How does a small protein grip a helical surface on which greasy side chains lie among charged ones? It must cover the nonpolar groups without stranding a polar group away from water or pressing like charges together. That is the problem posed here by YxiS, from Bacillales, and the binder is a 125-residue nanobody. Every structure and binding outcome below comes from computer prediction, not from measurement.

The target sequence is: MEEHNDKEKQIIESFKQDENMMALVFAQWCINHDLSPEELYTEAYGDASNPVLHEAIALTVPKEEAGEIDTQTLLGVLAMFGNDALAEVVTKHQPKRKDR

The starting nanobody is: EVQLVESGGGVVQPGGSLRLSCAASGFTFSIYAMYWYRQAAGIERELIAAIDSGGNTYYVDSVKGRFTISRDNSENTMYLQMNSLRAEDTGLYYCARFELGLSPRRRYLFVDLSWGQGTLVTVSS

Predicted starting complex, target first:
Amino acid sequence: MEEHNDKEKQIIESFKQDENMMALVFAQWCINHDLSPEELYTEAYGDASNPVLHEAIALTVPKEEAGEIDTQTLLGVLAMFGNDALAEVVTKHQPKRKDR
Amino acid sequence: EVQLVESGGGVVQPGGSLRLSCAASGFTFSIYAMYWYRQAAGIERELIAAIDSGGNTYYVDSVKGRFTISRDNSENTMYLQMNSLRAEDTGLYYCARFELGLSPRRRYLFVDLSWGQGTLVTVSS
């Protein structure tokens, strides 16, 4: 394997790892707020057949066993990876937490 | 074991500058996105900046143009250069990354945030 092929492979693997982590953060955030990750994903992109999303959903835990996932953190992660459509859907669906 | 250690906080006058460091160990730093949070008294922690494994950056509007996040993968260290500091920047600053955790009842991974103990920034006004 040439060096630039190895470098490209590393970049792809890094992006894939970050994308998988982003999908898991999104899916678990949905579970923590009693929302369906598939429904919100479909609202954003028209289709929820993404295998990365399905793997992420399978890895989620009940909200009682999960750490808190701050909505602002999720929005930042989605924006960093260019997922503005999903970030808009998340903003639209976040539960009201004002005044507790 | 995963460790994140923030440093570089202190007392500074408005308009001043500080550079925070986040020393990371116990994981492959170069492949993880890293985050800076801050927490002012009586407020929940808020994301302020992020940098992915490829060096792409994100900033919330309140710090954009004043703060610069960077990383040195050879030193396993992330930085936050804070310029033009204001009183509202006062708070405890944390670095963080997402961590996969193993559920006690389920034998599979879940996502949580891992962070250090924070470094205090005080902007006297």

Residues are numbered sequentially along each chain, not by an antibody scheme. Each trial changes the incumbent, the best nanobody so far, and only a variant that outranks it is carried forward. CDR1, CDR2 and CDR3 are the nanobody's binding loops.

The first trial is F98V, which trades an aromatic ring in CDR3 for a small branched side chain. The starting design has no reliable placement on the target, so the partners of F98 are unknown. The F98V variant is predicted to be a weaker binder than the incumbent. Its placement is also uncertain, leaving no contacts to explain the loss.

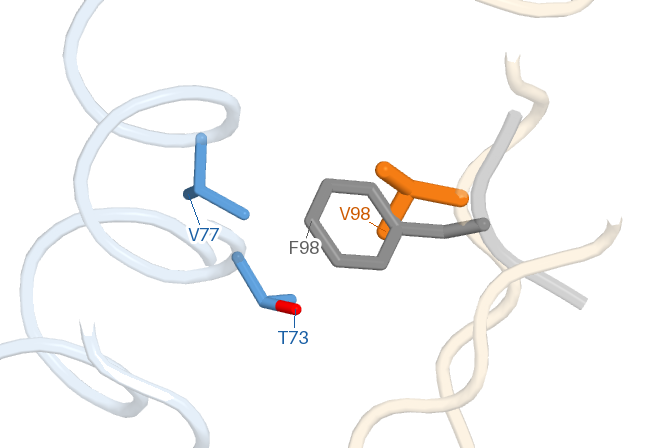
F98V near target T73 and V77, with the old binder laid onto the new pose, the old side chain gray, the new one orange and target residues blue. Throughout, dashed lines are the polar contacts of just the one model drawn; the text follows the consensus of the predictions, so the two can differ.

Next, F98H+L100F puts a polar ring at one CDR3 position and a nonpolar ring at another, neither with known partners. This mutant looks like a step backward in predicted binding. It finds no dependable pose, and the effects of the two changes cannot be separated.

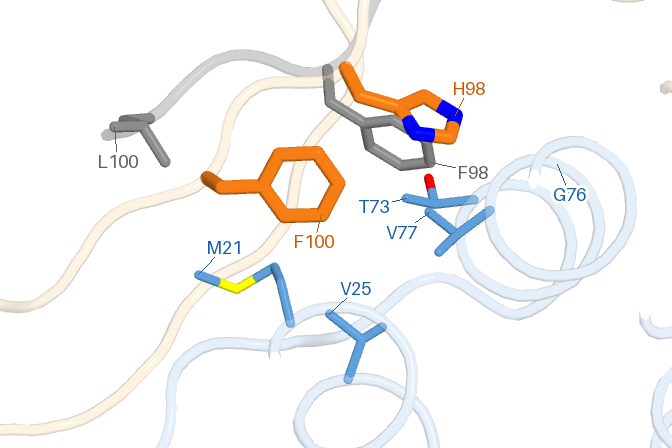
F98H+L100F near target M21, V25, T73 and V77, with the old binder laid onto the new pose.

L113Y replaces a late CDR3 leucine, whose contacts are undefined, with a larger ring bearing a hydroxyl. The computed verdict is that it destabilizes binding. The modelled complex is too uncertain to say why.

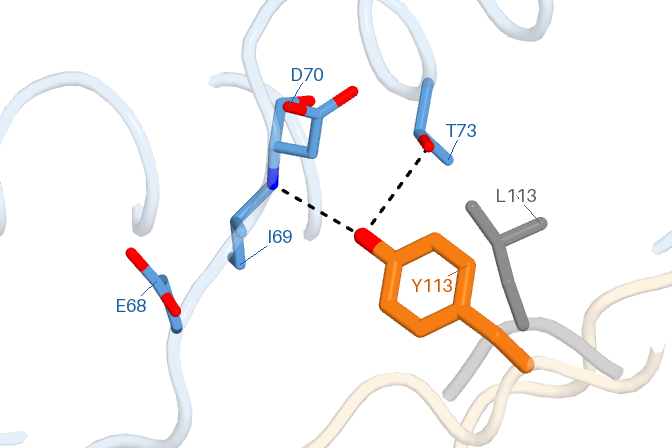
L113Y near target E68, I69, D70 and T73, with the old binder laid onto the new pose.

Y58E+S103Y exchanges a ring for an acid in CDR2 and adds a ring to CDR3. Neither original residue can be assigned a partner. With these changes, affinity is expected to decrease. No trustworthy pose emerges to show which is responsible.

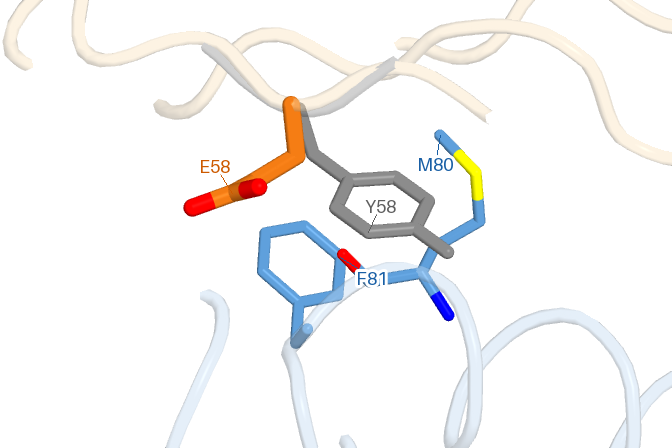
Y58E near target M80 and F81, with the old binder laid onto the new pose.

S103K+V111M gives CDR3 a positive charge and a longer nonpolar side chain, at positions whose contacts are unresolved. The variant behaves as a compromised binder in the prediction. Its docking is doubtful, so the cause stays open.

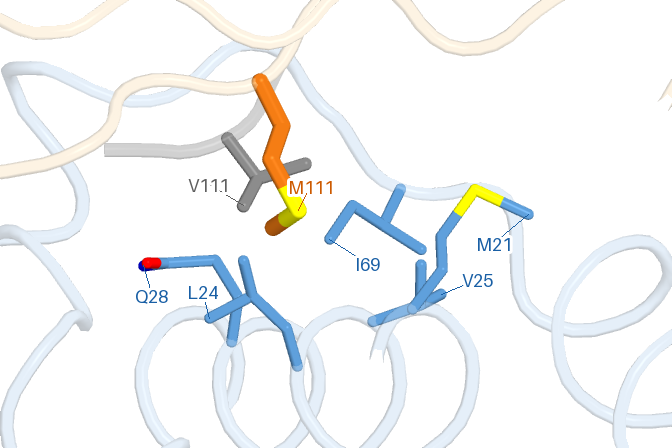
V111M with target M21, L24, V25, Q28 and I69.

V111Y replaces that same unplaced valine with a bulky aromatic residue. This variant is modelled as a weaker binder than the incumbent. Both trials that enlarge position 111 lose ground, which might reflect limited room, but neither gives a pose firm enough to confirm it.

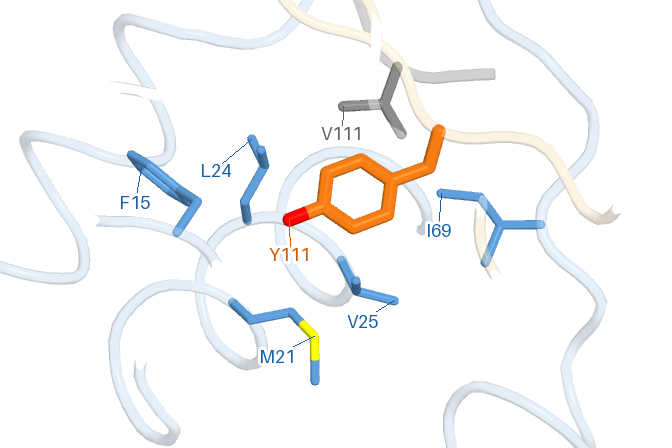
V111Y with target F15, M21, L24, V25 and I69.

Y108G removes the side chain of a CDR3 tyrosine with no established contacts. The mutant looks like an improvement in predicted binding and becomes the incumbent. The nanobody now takes a credible pose, with G108 brushing target L59, T60 and V61. Since glycine offers little contact itself, the gain plausibly comes from removing an obstructing ring or letting the backbone bend in ways other residues resist.

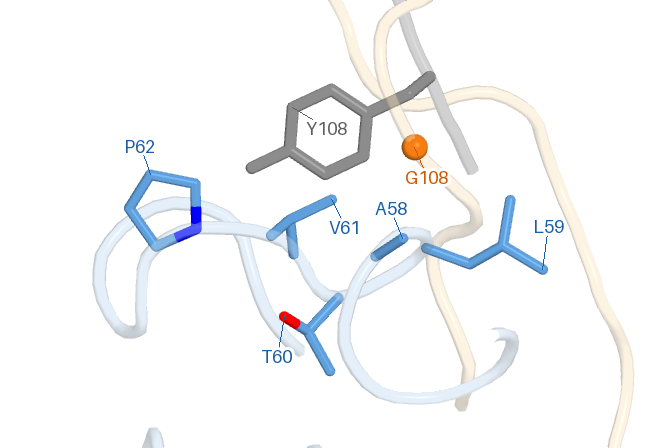
Y108G with target A58, L59, T60, V61 and P62.

With G108 in place, L113D puts an acid where leucine grazes target D70 and T73. The change is computed to destabilize binding, and the pose becomes unreliable. Repulsion from target D70 may contribute, although the earlier loss with tyrosine suggests that charge is not the only consideration here.

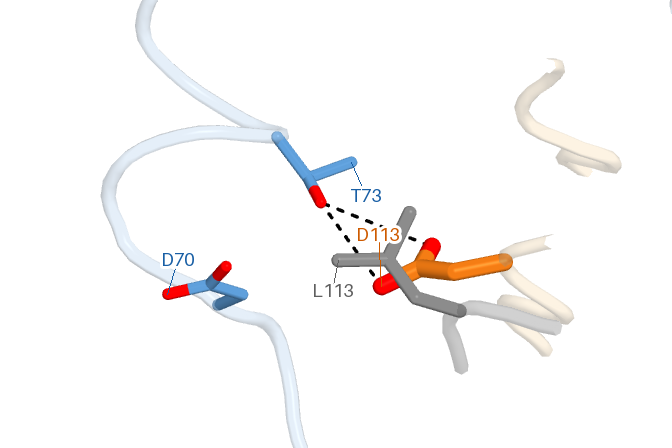
L113D with target D70 and T73.

F98Y adds a hydroxyl to the CDR3 ring that rests against target M21, V25, T73 and V77. With this change, predicted affinity falls sharply, and no clear pose remains. The surroundings are mostly nonpolar, so the hydroxyl may lack either room or a hydrogen bond to repay its removal from water.

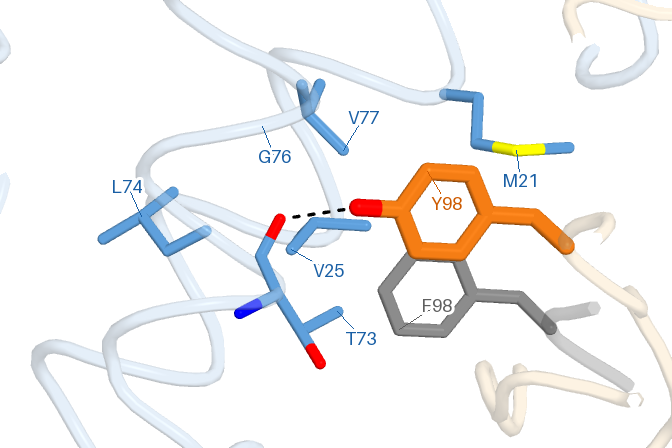
F98Y amid target M21, V25, T73, L74, G76 and V77.

Y35V shrinks a CDR1 tyrosine that lies against target V77 and M80. The variant is modelled as a badly compromised binder, without a settled placement. Valine is hydrophobic too, but it probably cannot reach the surface that the ring covers.

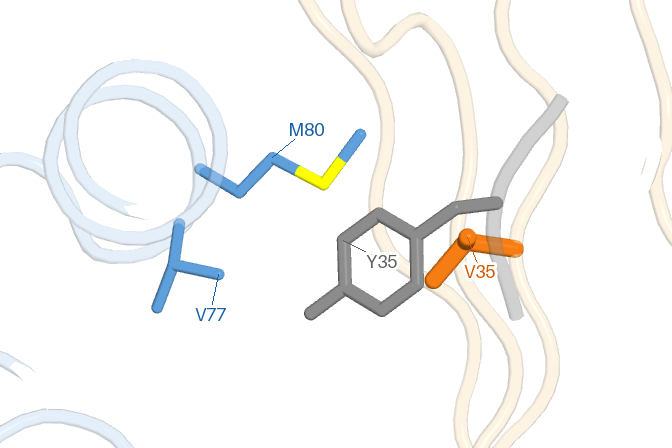
Y35V with target V77 and M80.

I31L moves the branch point of a CDR1 side chain in light contact with target K16 and D18. The variant is about equal to the incumbent in predicted binding, so I31 stays. Leucine skims the same residues, suggesting that this loose contact is insensitive to the difference in shape.

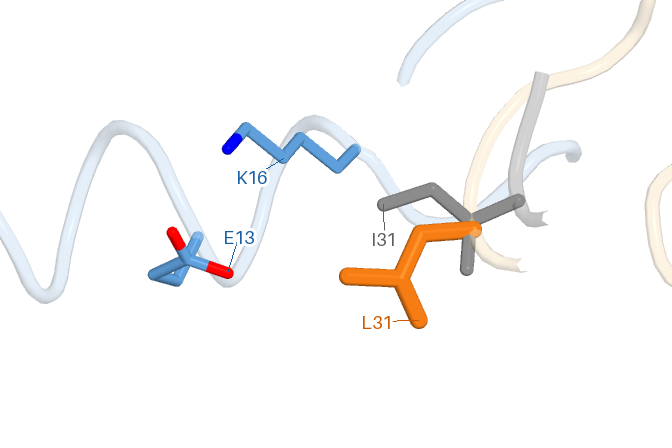
I31L with target E13 and K16.

Y35E+Y58E turns two tyrosines into acids. In the incumbent, Y35 covers target V77 and M80, while Y58 covers target G76, A79 and M80. The mutant looks like a large step backward in predicted binding and has no dependable pose. Charged carboxylates are probably poor substitutes for rings on this nonpolar patch. That fits the other losses involving these positions, though Y58E is never tested alone.

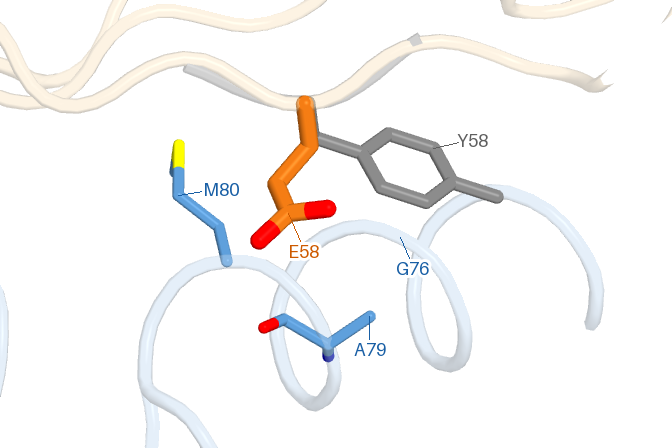
Y58E near target G76, A79 and M80, with the variant laid onto the earlier design's pose.

Y32F+F98Y removes a hydroxyl in CDR1 and adds one in CDR3. Binder Y32 lightly contacts target K16, D18 and M21, and binder F98 sits against target M21, V25, T73 and V77. The computed verdict is strongly destabilizing, and the placement turns uncertain. F98Y alone produces a large loss, so this trial says little about Y32F.

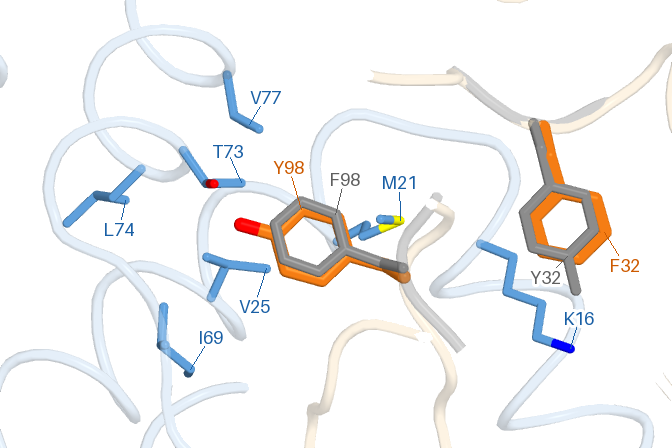
Y32F+F98Y with target residues including K16, M21, V25, T73 and V77.

L102R+F110I alters two CDR3 residues: L102, which has no consistent target partner, and F110, which leans on target A66 and G67. With this pair, affinity is expected to rise greatly, and both changes enter the incumbent. R102 forms a salt bridge with target E8, while I110 settles against target V61. The long arginine may put an idle position to use, and isoleucine may fit its nonpolar neighbor well, but neither can be credited separately.

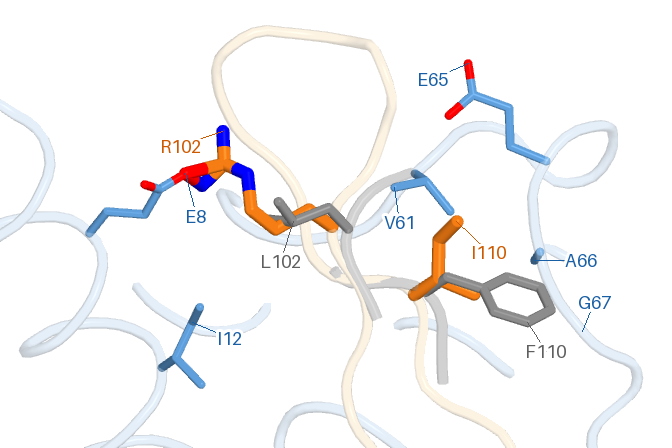
L102R+F110I with target E8, I12, V61, E65, A66 and G67.

Y32E places an acid where the CDR1 tyrosine lies along target K16. The variant behaves much like the incumbent in the prediction and is not kept. E32 also rests against target K16, but binder R97 now sits close to that lysine. Repulsion between those positive charges may offset any benefit from the acid.

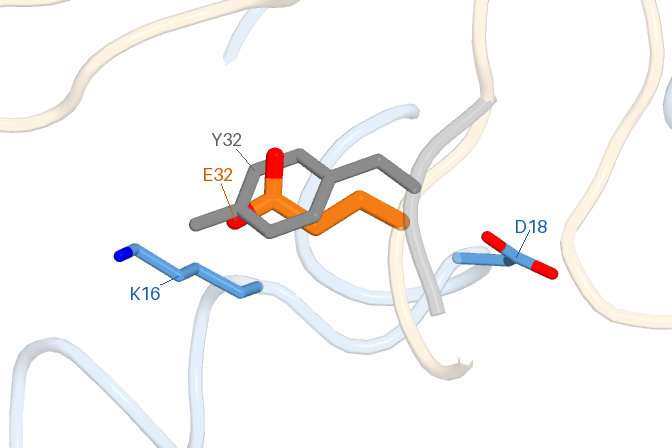
Y32E with target K16 and D18.

D52N swaps an acid for a similarly sized amide in CDR2, where D52 touches target M80 and lies near target D18. The variant is a stronger predicted binder and becomes the incumbent. N52 hydrogen-bonds to the backbone of target M80 and nestles against M80 and F81. The likely benefit is less repulsion from target D18 together with a new hydrogen-bond donor.

Other contacts adjust as well. Binder I31 now presses on target K16 and Q17 and forms a backbone-to-backbone hydrogen bond with target D18. Meanwhile, binder A33 loses its backbone hydrogen bond to that aspartate, and binder Y58 and F98 ease off target M80 and V77, respectively.

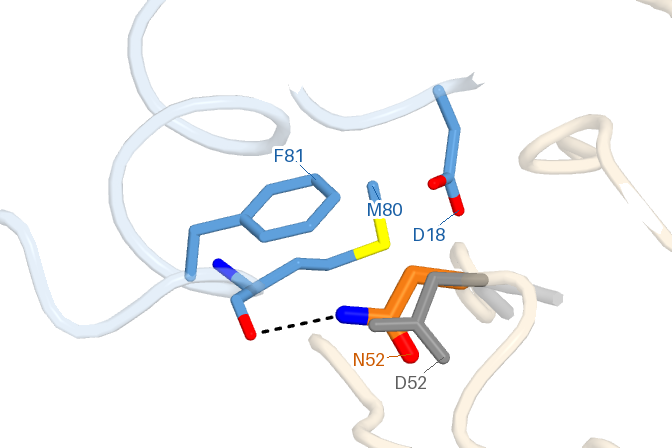
D52N with target D18, M80 and F81.

F98H puts a smaller, more polar ring where phenylalanine meets target M21, V25 and T73. The mutant looks like a major step backward in predicted binding. Of those partners, H98 keeps only M21. The pose shifts, with binder I31 losing its packing against target K16 and Q17, and binder I110 leaving target V61. Taken with valine and tyrosine, histidine suggests that this position needs both the size of phenylalanine and its wholly nonpolar ring.

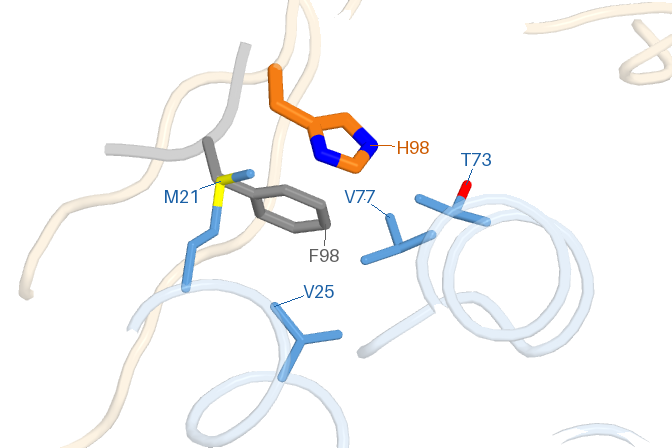
F98H with target M21, V25, T73 and V77.

Y32D+S53T introduces a short acid in CDR1 and an extra methyl group in CDR2. Binder Y32 lies against target K16, while binder S53 hydrogen-bonds to target D18 through both backbone and side chain. The pair is computed to be strongly destabilizing for binding. D32 only grazes the lysine, whereas T53 keeps the hydrogen bonds and adds packing against the aspartate. Binder I31 loses its contact with target Q17 and its backbone bond to target D18. Since glutamate is tolerated at position 32, charge alone is an unlikely cause. Aspartate may be too short, or threonine may crowd its neighbors, and this trial cannot distinguish the two.

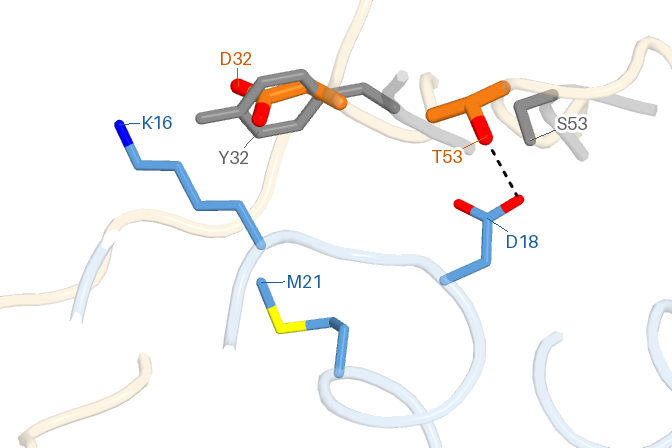
Y32D+S53T with target K16, D18 and M21.

The best design in the series carries D52N+L102R+Y108G+F110I. It ranks far above the start in predicted binding, and its interface is modelled with confidence.

Its sequence is: EVQLVESGGGVVQPGGSLRLSCAASGFTFSIYAMYWYRQAAGIERELIAAINSGGNTYYVDSVKGRFTISRDNSENTMYLQMNSLRAEDTGLYYCARFELGRSPRRRGLIVDLSWGQGTLVTVSS

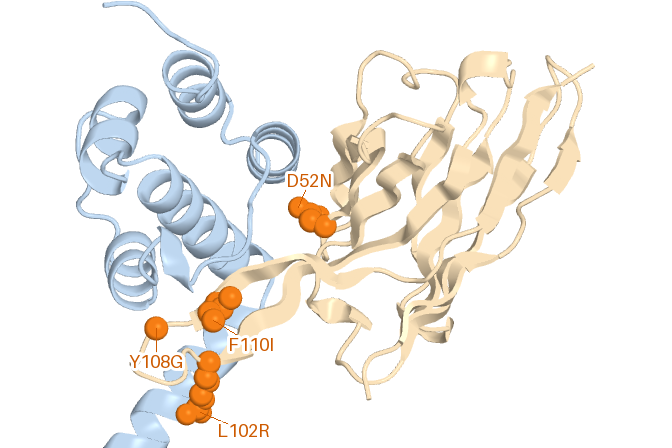
The whole final complex, with the target pale blue, the binder pale orange and the side chains that differ from the start as orange spheres.

For this target, the predictions favor a nonpolar center. Binder F98 covers target M21, V25 and T73, while the rings of binder Y35 and Y58 cover the target helix from G76 to M80. Aliphatic CDR3 residues extend that surface: L100 meets target F15, K16 and M21, L109 meets target I12, L24 and L59, I110 meets target V61, and V111 meets target L24 and Q28. Within that loop, glycine is preferred to tyrosine at position 108.

Around the center, the predictions favor polar groups that complement the target's acids. Near target D18, that means a neutral amide at binder position 52 and hydrogen bonds from binder S53 and the I31 backbone. Binder S103 hydrogen-bonds to target E65. Target E8 pairs with a CDR3 arginine, which is R102 when that change arrives but R107 in the final model.

Binder positions 31 and 32 allow some variation, though none tried improves predicted binding. The changes to avoid, by these predictions, are shrinking F98 or making it more polar, replacing the rings over the target's nonpolar helix with small or charged side chains, and placing acids beside target D18 or D70 at binder positions 52 and 113.